Shaping a minibinder for 6-carboxy-5,6,7,8-tetrahydropterin synthase

The target was 6-carboxy-5,6,7,8-tetrahydropterin synthase from Belnapia, or possibly one domain of it. Its binding site combined strands and loops with a few helical positions.

Target sequence: MMTIWAECTVSAAHRFADYDMHGHTYIVRVSIREAEDGFLNAETFRDELLRIRRGVDHRCLNDVLETPTMEELARWFARELRKERYDVTEVQISRPEGLGCRLVLAG

Starting minibinder, 94 residues: MRLKFTKKEKKKVEKLFKESKEEIKRQLENDELTDAELLALVHLLYHYYYIFLSKEKQKIFDEAYELFNEIPSGEATDEEVNKIKRLLLEAVSN

In silico complex, binder last:
């Protein structure tokens, strides 16, 4: 089974405590199963990923996610891409500081 | 969207804004803000300090905020960033 992937950058703010606001850059990588008929390609998928990222890019994650964490950001991407009928197998969120999370979805 | 405050919280946030206003202005006037720090500052103003701006200044902030949100991460030119900073500085000045 072939999977393809695309990446995008999201810059977003969040708070955990009163009067707090932090900004981070996230690298978001999403993997999908390739359609059996072979019409889906990585460039088309990347363009859709870039469109979907607009829902979180430059936003305060507290306004978009129930909990403003990398884990919930990964779940958000999976849900949004599944609405577009992509067969998402993995979402990886990382920060350049050398940490991240990986959501693996059963197929 | 913007946070809602109790009366006690509102007095505390207003005091914090007054105490930090000059530092915010200094940060906006020079090139010491990283992209992450500018992002954090925009949301600090949006979520905590917006209500303490005059109506005129709120409109100026709204312009900066709209421009900020229109430009995808990593794609802002120096000119666009400087325009956002100039608008934010005008919004917090007075």
């Amino acid at each position: 089974m072939m999977t393809i992937w695309a990446e995008c950058t999201v810059s977003a703010a969040h708070r955990f405590a009163d009067y707090d606001m932090h900004g981070h850059t996230y690298i978001v990588r999403v993997s999908i199963r390739e359609a059996e008929d072979g019409f889906l390609n990585a460039e088309t998928f990347r363009d859709e990923l870039l469109r979907i990222r607009r829902g979180v890019d430059h936003r305060c994650l507290n306004d978009v996610l129930e909990t403003p964490t990398m884990e919930e950001l990964a779940r958000w991407f999976a849900r949004e891409l599944r609405k577009e009928r992509y067969d998402v197998t993995e979402v990886q969120i990382s920060r350049p500081e050398g940490l991240g999370c990986r959501l693996v979805l059963a197929g | 969207m913007r946070l809602k405050f109790t009366k006690k919280e509102k007095k505390k946030v207003e005091k914090l804004f007054k105490e930090s206003k000059e530092e915010i202005k200094r940060q906006l006037e020079n090139d010491e803000l990283t992209d992450a720090e500018l992002l954090a500052l925009v949301h600090l103003l949006y979520h905590y300090y917006y209500i303490f701006l005059s109506k005129e200044k709120q409109k100026i902030f709204d312009e900066a905020y709209e421009l900020f949100n229109e430009i995808p991460s990593g794609e802002a030119t120096d000119e666009e960033v400087n325009k956002i900073k100039r608008l934010l500085l005008e919004a917090v000045s007075n």

All structures and binding effects described here were computed, and none was measured.

The target's strands offered Thr9 to Ala13 and His22 to Thr25, its loops Arg15, Asp18, Tyr19, Met21 and Asp57 to Cys60, and its helices Arg53, Arg54 and Asp63. The binder met this surface mainly with its second helix. Each mutant was built on the running best, initially the starting design, and compared with it.

The first mutant had lysine in place of Leu16, in the binder's first helix, and arginine in place of Asn69, in its third. The leucine had rested on target Tyr19, while the asparagine had grazed target His58 and Arg59. The predicted effect on binding was positive, and both changes were kept. The lysine only brushed Tyr19, and the arginine lay against Arg59 despite their like charges. Binder Leu39 and Ser73 also picked up target Gly23 and Thr9, respectively. Neither change could be credited alone.

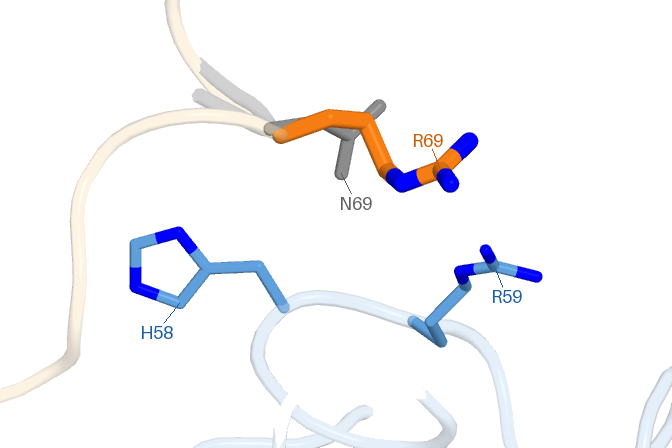
Arginine in place of Asn69 near target His58 and Arg59, with the old side chain gray, the new one orange and target residues blue. The close-ups each come from a single predicted structure, whose polar contacts are dashed; the text follows the consensus of the predictions, so the two can differ.

Next came valine in place of Ile71, a binder loop residue whose backbone hydrogen-bonded to target His58. This mutant was modelled to be about as good a binder as the running best, which stayed as it was. The bond persisted, probably because it did not depend on the side chain.

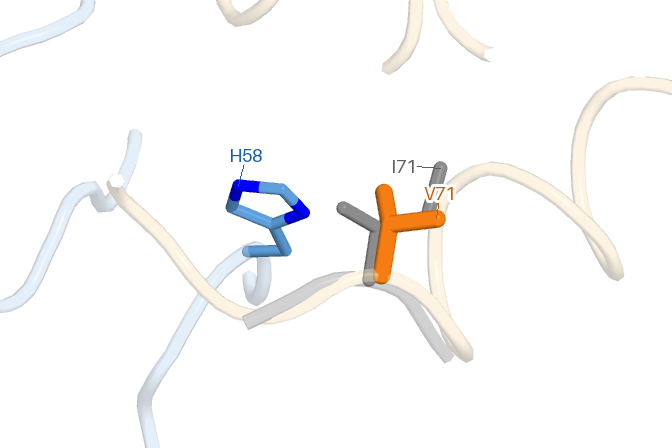
Valine in place of Ile71, beside target His58.

Glutamate in place of Asp35 lengthened a side chain in the binder's second helix that had no steady target contact. The change was predicted to benefit binding and was carried forward. The glutamate hydrogen-bonded to target His58, suggesting that one extra methylene brought the carboxylate within reach. Elsewhere, binder Tyr48 gained hydrogen bonds to target Arg15 and Asp18, while binder Ser73 gave up some of its own.

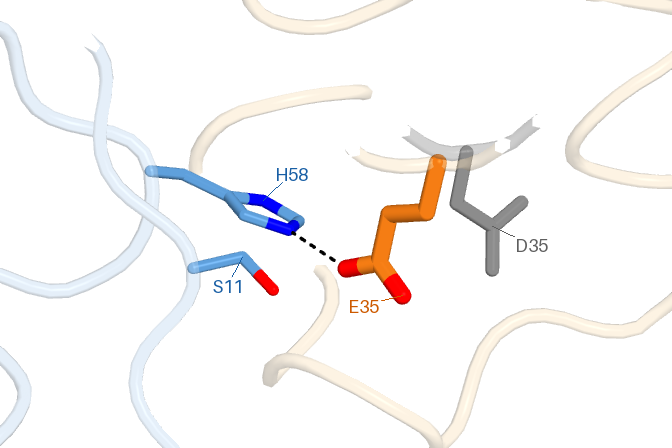
Glutamate in place of Asp35, with target Ser11 and His58.

In the binder's third helix, asparagine in place of Phe68 removed a ring that lay against target His58, to which the residue's backbone also hydrogen-bonded. The computed effect was positive, making this the running best. The backbone bond survived without the ring, and binder Leu44 shifted from target Tyr19 to Met21. A smaller polar residue may have suited the histidine's surroundings, though the contacts did not clearly explain the gain.

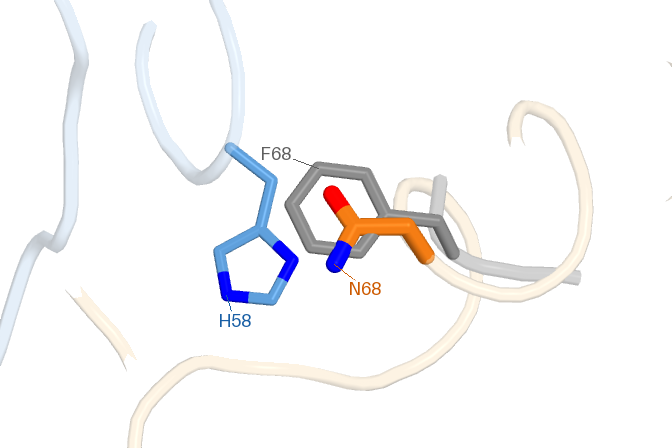
Asparagine in place of Phe68, beside target His58.

Glycine in place of Glu35 stripped away the binder side chain that touched target Ser11 and hydrogen-bonded to His58. The mutant was predicted to be a worse binder than the running best. Glycine made no lasting contact, and although binder Ser73 regained hydrogen bonds to target Ser11, Asp57 and His58, these apparently did not compensate.

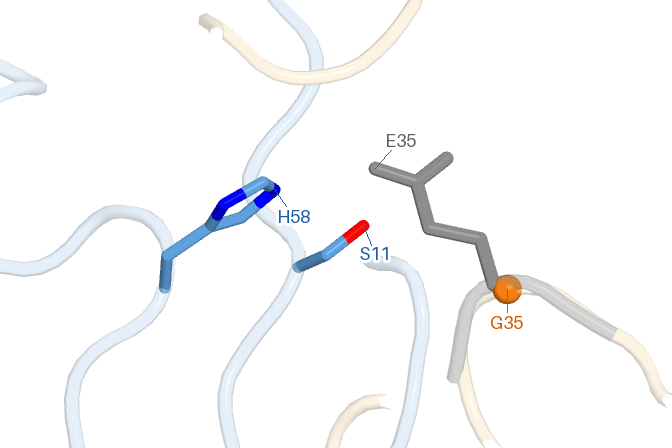
Glycine in place of Glu35, with target Ser11 and His58.

Aspartate in place of Glu35 shortened the same link to target Ser11 and His58 while preserving its charge. For modelled binding, this was detrimental. Aspartate found no steady partner, and binder Ser73 bonded as it had with glycine. Negative charge seemed insufficient without the length to deliver it.

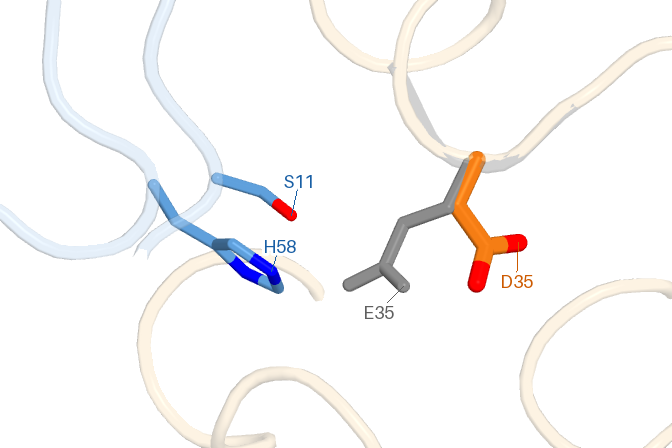
Aspartate in place of Glu35, with target Ser11 and His58.

Isoleucine in place of Leu45 altered a position in the binder's second helix with no consistent target contact. The predicted effect was neutral, so leucine stayed. Isoleucine did not engage the target either, which probably explained the indifference.

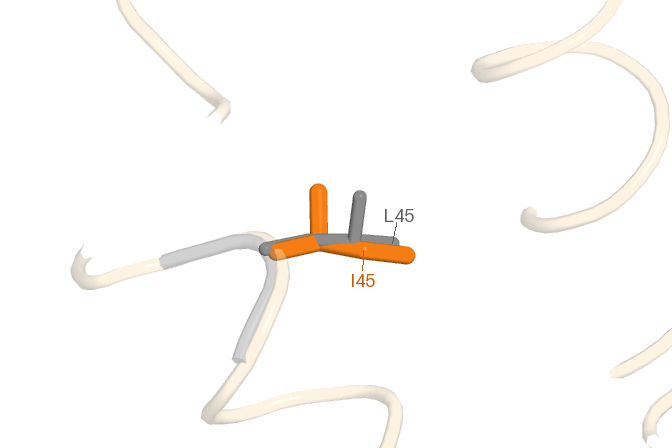
Isoleucine in place of the binder's Leu45.

Another mutant paired lysine in place of Arg69 with aspartate in place of Ser73. The arginine had sat near target Arg59. The serine, in a binder loop, had touched target Thr9 and Val10 and hydrogen-bonded to Ser11 and, through its backbone, Asp57. This mutant was predicted to bind far worse than the running best, and it could not be placed reliably on the target. A carboxylate crowded beside Asp57 was a plausible cause, but neither change was tested alone.

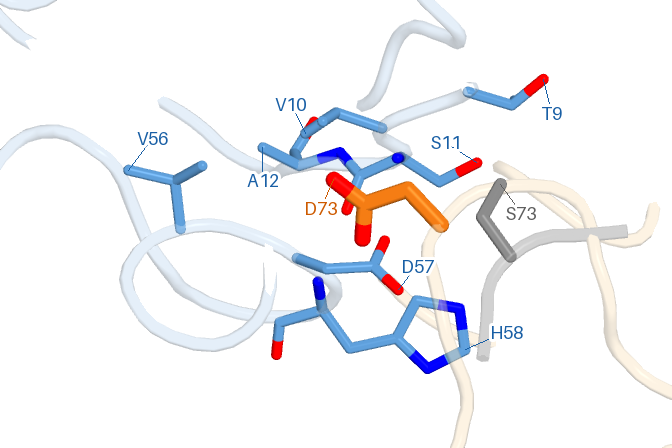
Aspartate in place of Ser73, overlaid on the earlier design's pose, with target Thr9 to Ala12 and Val56 to His58.

Arginine in place of Glu35 reversed the charge of the binder residue that met target Ser11 and His58. As far as predicted binding went, this was highly detrimental. Arginine only skimmed His58, and binder Tyr48 no longer leaned on target Arg15. Taken with glycine and aspartate, this suggested a need for a hydrogen-bond acceptor with enough reach.

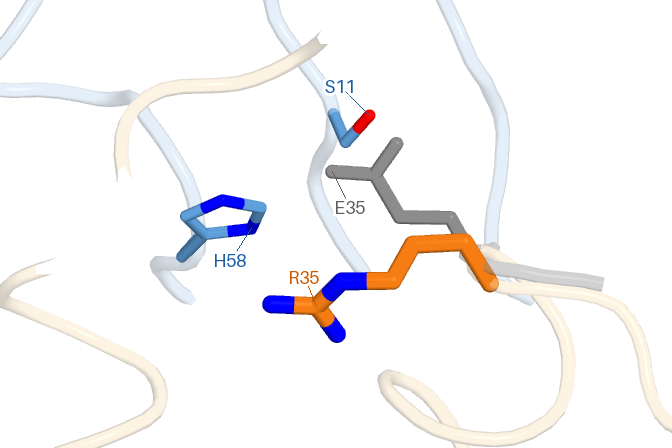
Arginine in place of Glu35, with target Ser11 and His58.

Methionine in place of His47, in the binder's second helix, replaced a ring that nestled against target Met21 and Cys60 and hydrogen-bonded to Asp63. The computed effect was strongly negative, and no trustworthy binding arrangement emerged. Methionine could offer nonpolar contact but no side-chain donor for Asp63, which may have been decisive.

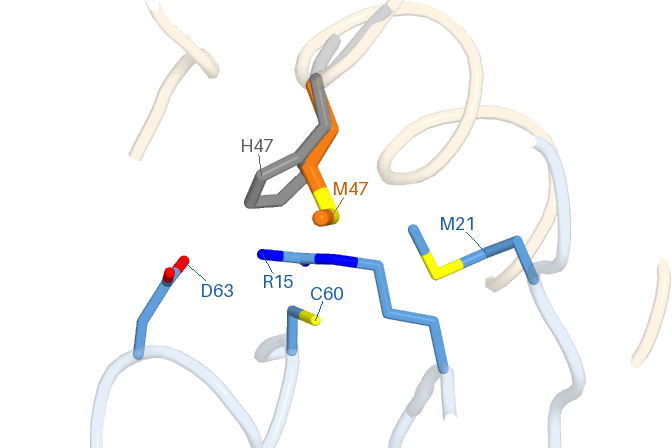
Methionine in place of His47, overlaid on the earlier design's pose, with target Arg15, Met21, Cys60 and Asp63.

On the same helix, valine in place of Leu39 trimmed a side chain touching target Ser11, Ala12 and His58. The mutant was predicted to be a better binder and became the running best. Valine kept Ala12 and His58 but let go of Ser11. Binder Glu35 now lay against His58, binder Leu44 regained target Tyr19, and binder Tyr48 again bonded to target Arg15. The smaller residue perhaps let the helix settle closer.

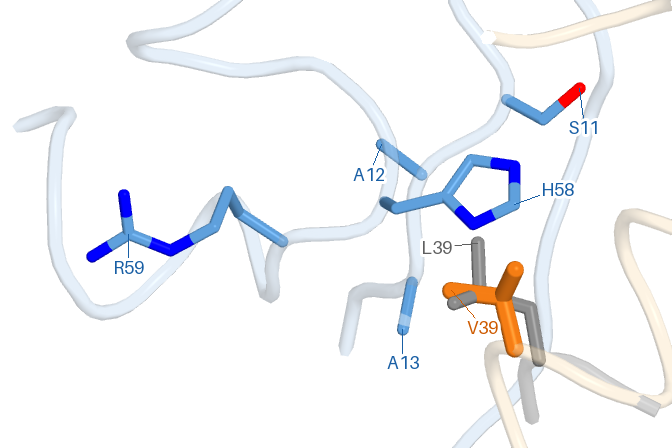
Valine in place of Leu39, with target Ser11, Ala12, Ala13, His58 and Arg59.

Asparagine in place of His43 came together with phenylalanine in place of Asn68. The binder's histidine had sat among target Ala13, Met21, Arg59 and Cys60 and bonded to the backbone of His58, while binder Asn68 had touched His58 and bonded to it through both backbone and side chain. The pair was detrimental to predicted binding. The new asparagine kept the histidine's partners and added a bond to the Cys60 backbone, but phenylalanine lacked the side-chain bond to His58, and binder Tyr48 lost its bond to target Asp18. Since phenylalanine had fared worse here before, the effect of changing position 43 remained unclear.

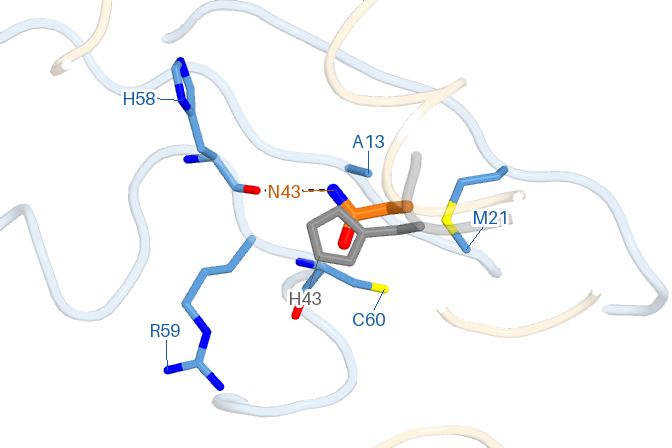
Asparagine in place of His43, with target Ala13, Met21, His58, Arg59 and Cys60.

Tryptophan in place of Arg69 changed a binder residue whose backbone by then hydrogen-bonded to target Arg54. The modelled effect was neutral, and arginine stayed. Tryptophan retained that bond and rested on target Arg59 to no evident advantage, suggesting some freedom in the side chain.

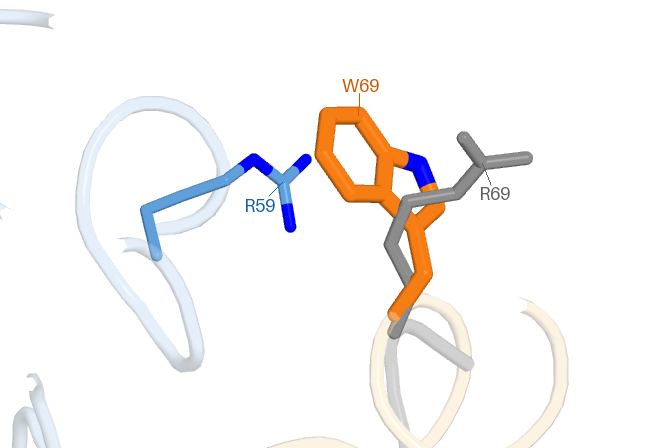
Tryptophan in place of Arg69, beside target Arg59.

Glycine in place of Met1 pared down the binder's first residue, which had only grazed target Asp63. The mutant was expected to bind about as well as the running best and was not kept. Glycine made similarly faint contact, so this side chain probably contributed little.

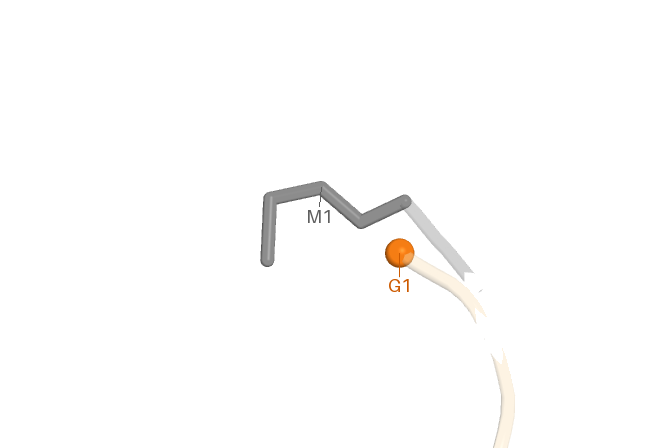
Glycine in place of the binder's Met1.

Proline in place of Leu44 changed a residue in the binder's second helix that lay against target Tyr19 and Met21. For predicted binding, this was severely detrimental, and the complex could not be modelled with confidence. Proline, lacking a backbone amide hydrogen, likely disrupted the helix as well as removing a hydrophobic contact.

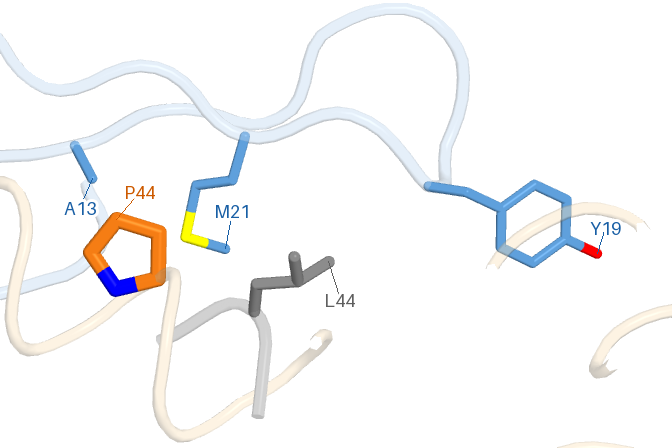
Proline in place of Leu44, with target Ala13, Tyr19 and Met21.

Leucine in place of Ala36 enlarged a side chain on the same helix that sat against target Gly23 and His24. The predicted effect was strongly negative. Leucine kept those contacts and reached target Ser11, but binder Glu35 lost Ser11, and binder Tyr48 lost its bonds to target Arg15 and Asp18. The added bulk may have wedged the helix out of position.

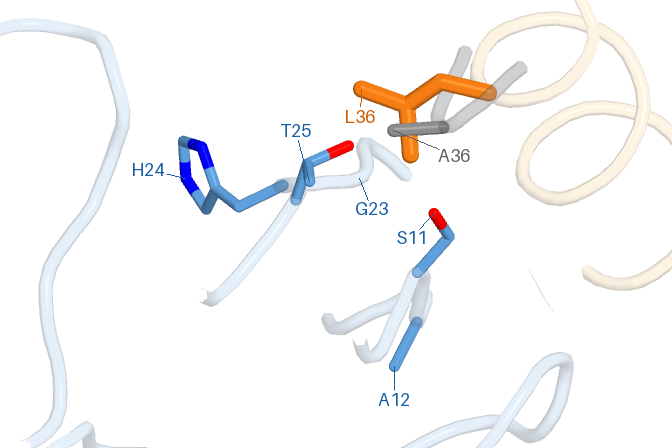
Leucine in place of Ala36, with target Ser11, Ala12, Gly23, His24 and Thr25.

The best design overall carried Lys16, Glu35, Val39, Asn68 and Arg69. It had a confidently modelled interface and was predicted to bind far better than the start.

Final sequence: MRLKFTKKEKKKVEKKFKESKEEIKRQLENDELTEAELVALVHLLYHYYYIFLSKEKQKIFDEAYELNREIPSGEATDEEVNKIKRLLLEAVSN

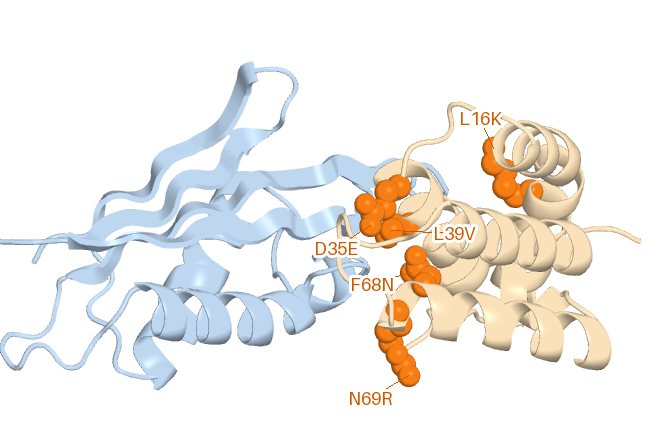
The whole final complex, with the target pale blue, the binder pale orange and side chains that differ from the start as orange spheres.

For this target, the predictions favored a closely fitted second helix: glutamate at binder position 35 to reach target His58, a small residue at 36, and compact valine at 39. Further along, the best design used His43 against target Met21 and Cys60, His47 to bond with target Asp63, hydrophobic Leu44 over target Tyr19 and Met21, and Tyr48 to bond with target Arg15 and Asp18. Beyond that helix, they favored polar asparagine at binder position 68 and, less certainly, serine at 73, while positions 1, 45, 69 and 71 tolerated the single changes tried. The changes they argued against were a short or positive residue at 35, bulk at 36, proline at 44, methionine at 47 and, possibly, negative charge at 73.